# A helical minibinder for the ferredoxin-type domain of a carnitine monooxygenase reductase

A lone tyrosine stood out at this site, among glutamates and a cysteine-rich loop. The target was the 2Fe-2S ferredoxin-type domain of the carnitine monooxygenase reductase subunit from Escherichia coli. All structures and binding effects described here were computed, not measured.

Target sequence: DAFTLVLARSGKEFVVPEEMTILQVIENNKAAKVECLCREGVCGTCETAILEGEADHRDQYFSDEERASQQSMLICCSRAKGKRLVLDL

Starting 83-residue binder: SRREAEEIRKITEFLRKEVEKKPDNKYAQKVLSWIEQILEMLEDVVNYVEEVGEISEEARRRIEKYIRNIYKLFDILINLLNQ

Backbone model:
Amino acid sequence: DAFTLVLARSGKEFVVPEEMTILQVIENNKAAKVECLCREGVCGTCETAILEGEADHRDQYFSDEERASQQSMLICCSRAKGKRLVLDL
Amino acid sequence: SRREAEEIRKITEFLRKEVEKKPDNKYAQKVLSWIEQILEMLEDVVNYVEEVGEISEEARRRIEKYIRNIYKLFDILINLLNQ
């Protein structure tokens, strides 16, 4: 499902459609500087802190405990559980 | 941090030799490549901190993140090599 992404440091907001990742939306709009390597949810370089909302985690990087904590997510592959996600970007 | 980066480099060089013994394991080669790129990023930050003579909160967080990233990838790579 699509959801609203808020980048807290810039105040920018976007709709992330079902066919695009958070990372792609950020890169396409040049909305923030984000490190990435694998883009497959394995290497962890795109890890980003969650300020509001919860991730639908799709990574192969975090432990089950880390995913449950909802403190951060891999924006190259993971999405929002709900309609809105605020990231520390 | 300089000491940790040096230790990580030694482990990475050992693992590189192990990956080279299995040239048909393409995924292990990819994981090693990611480790090497993150290690270069770690070494760059450590070198910058030493040049400036102090560590910012941002630099500290980046160093901690890169070290964590590398160790998780070490686990993945070692498992791939033990198959």

The binder met the target with two helices. From helix 2, Trp34, Gln37 and Ile38 lay against the target loop running from Leu37 to Thr45. Helix 3 touched that loop too, and reached target Glu35, Glu47, Tyr61 and Glu66. A script made each set of changes on the working design, meaning the best one so far.

## Tyr66Asn

By the model's reckoning, Tyr66Asn bound about as well as the starting design, which was retained. The tyrosine, on helix 3, had rested against target Glu35 and hydrogen-bonded to it, whereas asparagine made no lasting contact. That interaction seemed dispensable, perhaps because binder Arg62 and Lys65 also held Glu35.

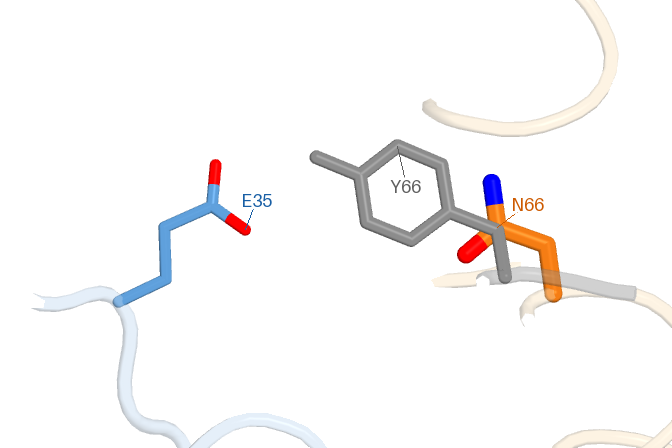
Tyr66Asn is shown with target Glu35, with the old side chain gray, the new one orange and the target blue. Dashes in these pictures mark polar contacts in a single prediction; only those that persist from model to model count as bonds in the text.

## Lys72Arg

With Lys72Arg, the binder was predicted to bind less avidly, and the change was dropped. Like lysine, this helix 3 arginine lay against target Tyr61 and paired with Glu66, and it added a hydrogen bond to the Tyr61 backbone. The cost may have arisen elsewhere: binder Trp34 left target Val42 and Cys43, and binder Arg62 lost its salt bridge.

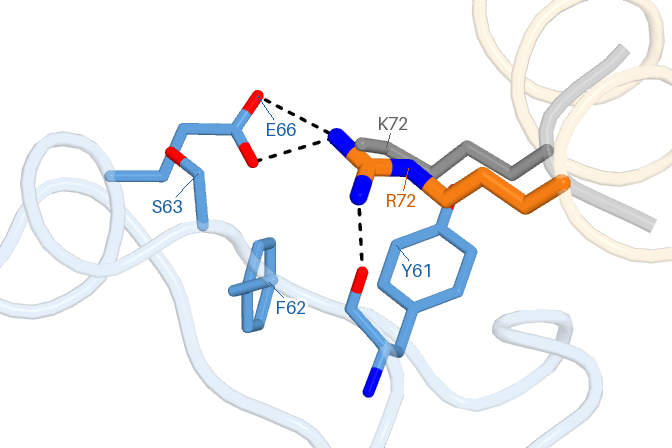
Lys72Arg is shown with target Tyr61, Phe62, Ser63 and Glu66.

## Ile76Leu

Predicted binding improved with Ile76Leu, and this became the working design. Either side chain, late in helix 3, only grazed target Val42. Binder Lys72 gained a hydrogen bond to the target Tyr61 backbone, while binder Trp34 lost target Cys43. Leucine's greater helix propensity may have helped, as the contacts offered no clear explanation.

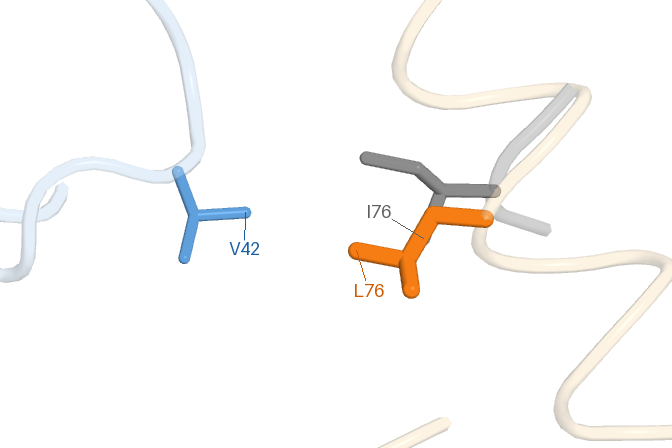
Ile76Leu is shown with target Val42.

## Tyr27Arg

The computed verdict on Tyr27Arg was essentially no change, so tyrosine stayed. From helix 2 it had brushed target Glu40 and Val42. Arginine formed a salt bridge with Glu40, but binder Lys30 lost its own, so one ion pair apparently just replaced another.

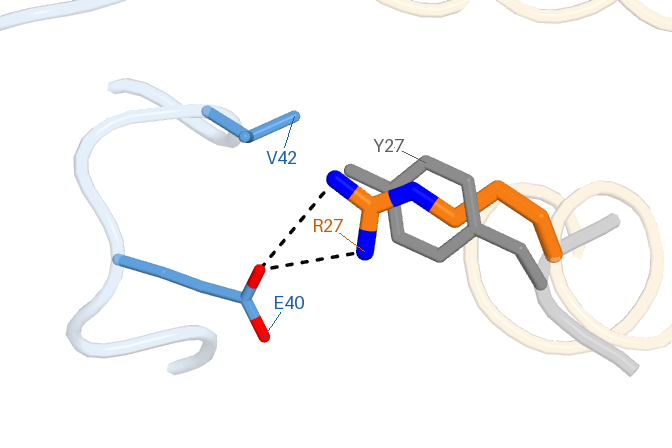
Tyr27Arg is shown with target Glu40 and Val42.

## Ser1Gly, Asn69Ala and Lys72Arg

The modelled effect of Ser1Gly, Asn69Ala and Lys72Arg was roughly neutral, and none was kept. Position 1 stayed out of the interface. On helix 3, alanine gave up the asparagine's packing against target Gly44 and its hydrogen bond to Tyr61, while Arg72 preserved the lysine's contacts. A small residue at 69 thus seemed tolerable, at least in this combination.

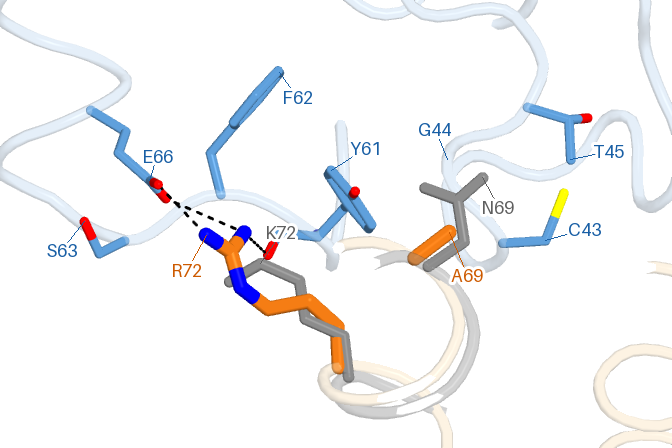
Asn69Ala and Lys72Arg are shown with target Cys43 to Thr45, Tyr61 and Glu66.

## Trp34Tyr and Arg68Asn

The model rated the Trp34Tyr and Arg68Asn variant a weaker binder than the working design, and it was set aside. Tyr34 still covered target Cys38 and Val42, reached Leu37 and hydrogen-bonded to Glu40. On helix 3, Asn68 exchanged a salt bridge with target Glu47 for a hydrogen bond to Tyr61. Either the smaller ring or the missing charge could have been responsible.

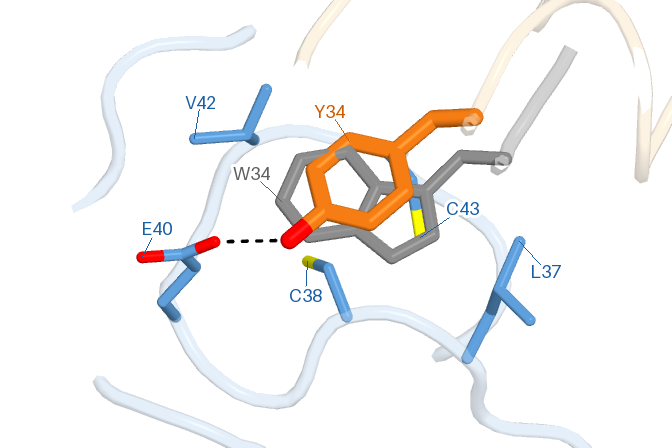
Trp34Tyr is shown with target Leu37, Cys38, Glu40, Val42 and Cys43.

## Lys30Asn, Met41Tyr and Asn69Phe

With Lys30Asn, Met41Tyr and Asn69Phe, the binder was expected to bind far less avidly, and all were discarded. The model could not place it reliably, leaving the new contacts unknown. Losing the charge that paired with target Glu40 may have hurt. So may the rings that replaced Met41, at the fringe of target Leu37, and Asn69, already against target Gly44.

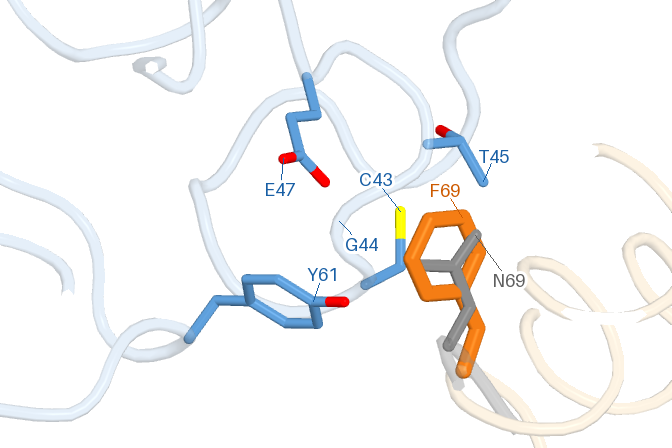
Asn69Phe is shown with target Cys43 to Thr45, Glu47 and Tyr61.

## Tyr27Asp, Trp34Glu and Met41Trp

Predicted binding deteriorated sharply with Tyr27Asp, Trp34Glu and Met41Trp, all on helix 2, so the working design stood. Again no trustworthy binding geometry emerged. The ring covering target Cys38 and Val42 was gone, and carboxylates occupied two positions previously near target Glu40. Lost packing and charge repulsion were plausible causes, though inseparable from the added bulk at 41.

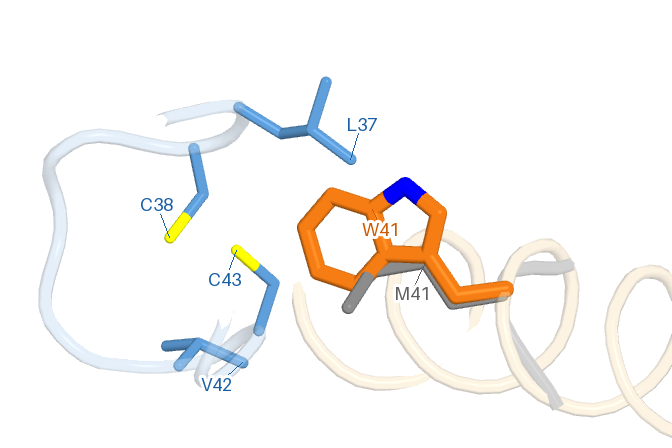
Met41Trp is shown with target Leu37, Cys38, Val42 and Cys43, with the old binder laid onto the new pose.

## Trp34Ala and Tyr66Arg

The prediction for Trp34Ala with Tyr66Arg was a large loss, and neither was kept. Where tryptophan had spanned target Cys38, Glu40 and Val42, alanine touched only Cys43. Arg66 paired with target Glu35 and leaned on Thr45, while binder Lys65 lost its salt bridge and hydrogen bond to those same residues. Both uncovering the loop and displacing Lys65 may have contributed.

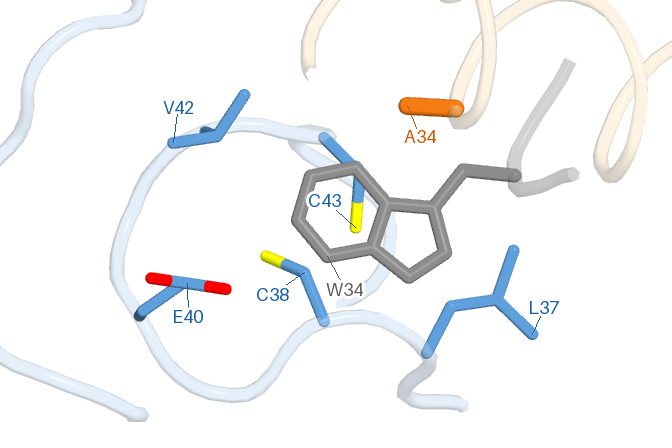
Trp34Ala is shown with target Leu37, Cys38, Glu40, Val42 and Cys43.

## Arg68Tyr

The computed effect of Arg68Tyr on binding was unfavorable, so arginine stayed. Tyrosine settled against target Tyr61 and hydrogen-bonded to Glu66, but forfeited the salt bridge to Glu47. As in the Arg68Asn design, binder Asn69 left target Gly44 and binder Lys72 lost its backbone hydrogen bond. Both results suggested that a positive charge facing Glu47 mattered.

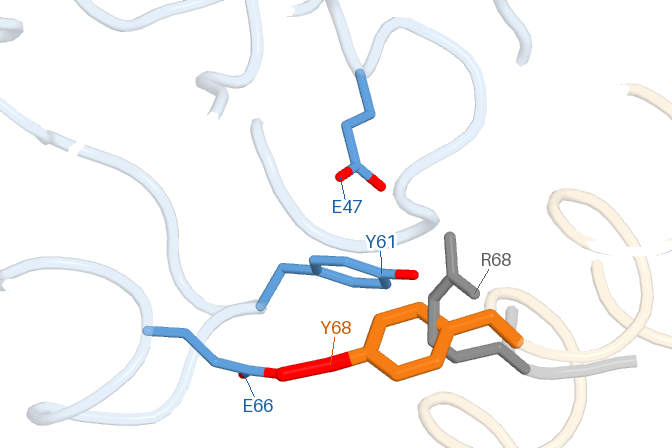
Arg68Tyr is shown with target Glu47, Tyr61 and Glu66.

## Ser33Met and Lys72Arg

Modelled binding held about steady with Ser33Met and Lys72Arg, which were not adopted. Position 33, on helix 2, engaged the target neither before nor after. Arg72 kept its contacts with target Tyr61 and Glu66, apart from the backbone hydrogen bond. This time binder Trp34 gained target Cys43, perhaps explaining why the arginine's earlier penalty did not recur.

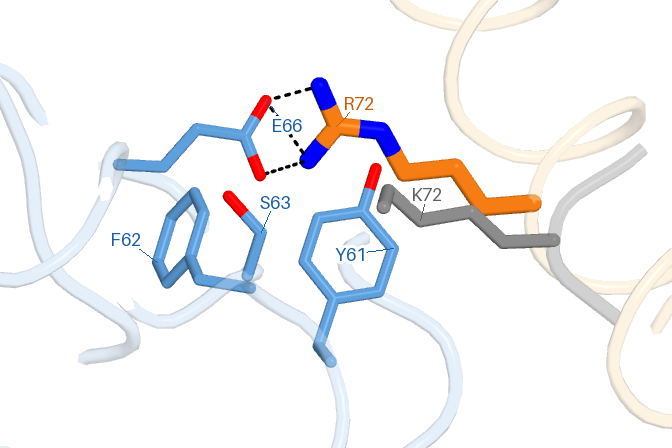
Lys72Arg is shown with target Tyr61, Phe62, Ser63 and Glu66.

## Arg61Gln and Ile67Thr

By the model's estimate, the Arg61Gln and Ile67Thr variant was a stronger binder, and it became the working design. Neither helix 3 position made a persistent target contact, before or after. Binder Arg61 had been near target Arg9 in the starting complex, so removing its charge may have eased repulsion, but the contacts did not establish a cause.

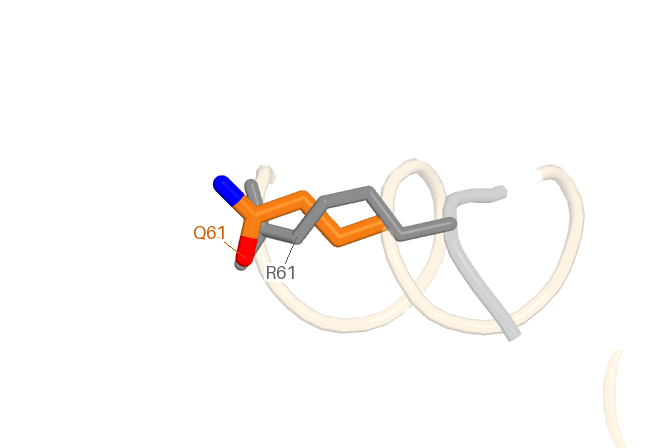
Arg61Gln is shown, with no target residue close enough to draw.

## Phe14Tyr, Ile35Thr and Ile55Met

With Phe14Tyr, Ile35Thr and Ile55Met, the binder was predicted to bind more avidly, and all three were carried forward. They sat in helix 1, helix 2 and a loop respectively, with old and new side chains alike outside the interface. Binder Trp34 lost contact with target Cys43, which hardly explained a gain. A subtle adjustment of the helical bundle was one possibility.

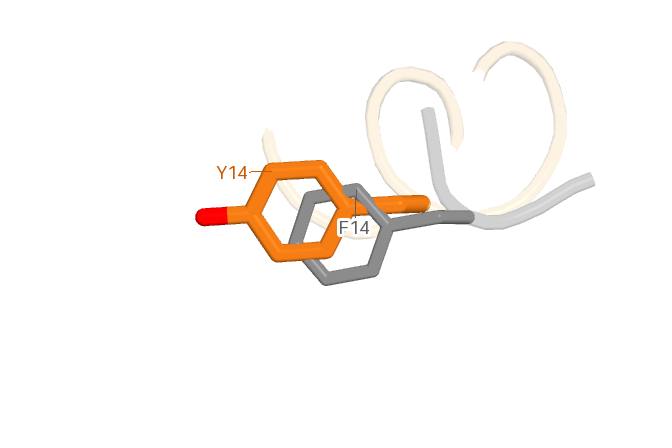
Phe14Tyr is shown, with no target residue close enough to draw.

## Ile38Leu, Lys65His and Thr67Lys

The computed verdict on Ile38Leu, Lys65His and Thr67Lys was a large loss, and they were dropped. Leu38 kept target Leu37 but lost Thr45, and position 67 remained unengaged. His65 hydrogen-bonded to target Glu47 and the Gly44 backbone, replacing the lysine's bonds to Glu35 and the Thr45 backbone. Shorter and mostly uncharged, histidine was probably a poor substitute, though it was not tested alone.

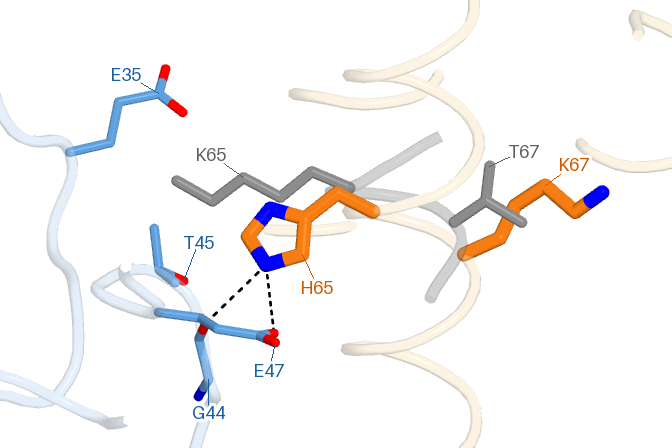
Lys65His and Thr67Lys are shown with target Glu35, Gly44, Thr45 and Glu47.

## Ile38Phe and Lys72Val

The predicted effect of Ile38Phe with Lys72Val was strongly unfavorable, and neither was retained. With no reliable model of the complex, only the old contacts offered clues. Phenylalanine may have been too large where isoleucine met target Leu37 and Thr45. Valine lacked the lysine's reach toward target Tyr61 and its charge for Glu66.

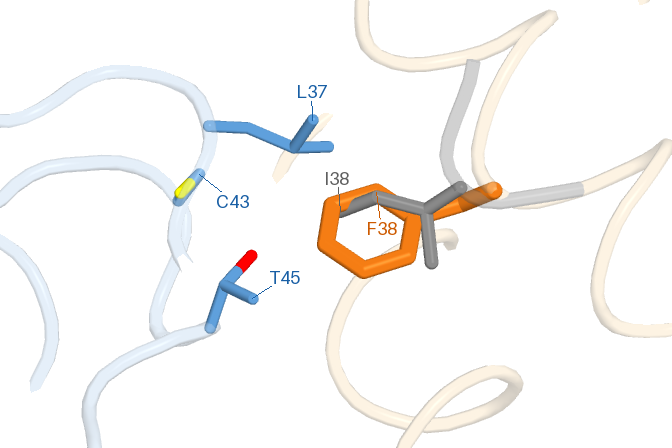
Ile38Phe is shown with target Leu37, Cys43 and Thr45.

## Lys65His and Asn69Lys

The model judged the Lys65His and Asn69Lys variant a weaker binder, so the working design remained. His65 lost the lysine's hold on target Glu35 and Thr45. Lys69 lay across target Gly44, Thr45 and Tyr61 and paired with Glu47, but lacked the asparagine's hydrogen bonds to Tyr61 and the Gly44 backbone. The new salt bridge apparently could not repay these losses.

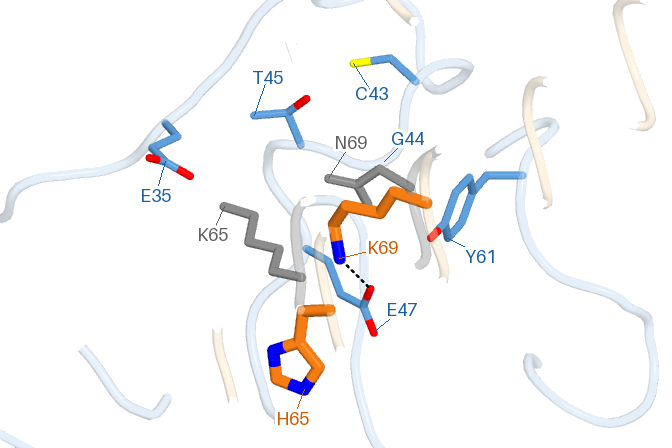
Asn69Lys and Lys65His are shown with target Glu35, Cys43 to Thr45, Glu47 and Tyr61.

## Ser33Met, Asn69Leu and Lys72Arg

With Ser33Met, Asn69Leu and Lys72Arg, binding was expected to be far weaker, and the set was rejected. Met33 stayed unengaged, and Arg72 still held target Tyr61 and Glu66. Leu69 touched target Gly44, Thr45 and Tyr61 without hydrogen bonding, while binder Arg62 and Arg68 lost their salt bridges. The other two changes had been neutral together in an earlier background, so suspicion fell on leucine crowding a polar spot.

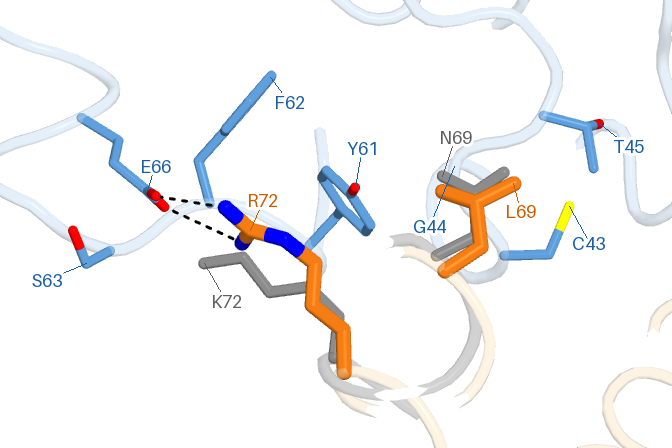
Asn69Leu and Lys72Arg are shown with target Cys43 to Thr45, Tyr61 and Glu66.

## The final design and what the target wanted

The best design carried Phe14Tyr, Ile35Thr, Ile55Met, Arg61Gln, Ile67Thr and Ile76Leu. Its predicted binding was far better than that of the start, with moderate confidence in the modelled interface.

Final sequence: SRREAEEIRKITEYLRKEVEKKPDNKYAQKVLSWTEQILEMLEDVVNYVEEVGEMSEEARQRIEKYTRNIYKLFDLLINLLNQ

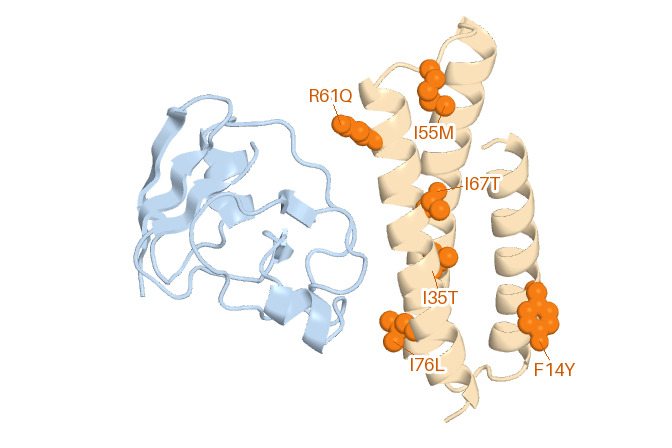
The final complex is shown with the target pale blue, the binder pale orange and the changed side chains as orange spheres.

The predictions favored preserving the central contacts, with gains coming from positions at or beyond the edge of the interface. On helix 2, that meant tryptophan at 34 over target Leu37, Cys38, Glu40 and Val42, isoleucine at 38 against Leu37 and Thr45, and a positive charge near Glu40. On helix 3, it meant long cationic side chains: Lys65 for target Glu35, Arg68 for Glu47, and Lys72 for Tyr61 and Glu66. Position 69 suited a small residue such as asparagine, whereas Tyr66 appeared replaceable.

The predictions disfavored removing the charge at 68, and arginine at 72 brought no gain. On the less direct evidence of combined changes, they also argued against a smaller residue at 34, acids near target Glu40, extra bulk at 38 or 69, and loss of charge at 65 or 72.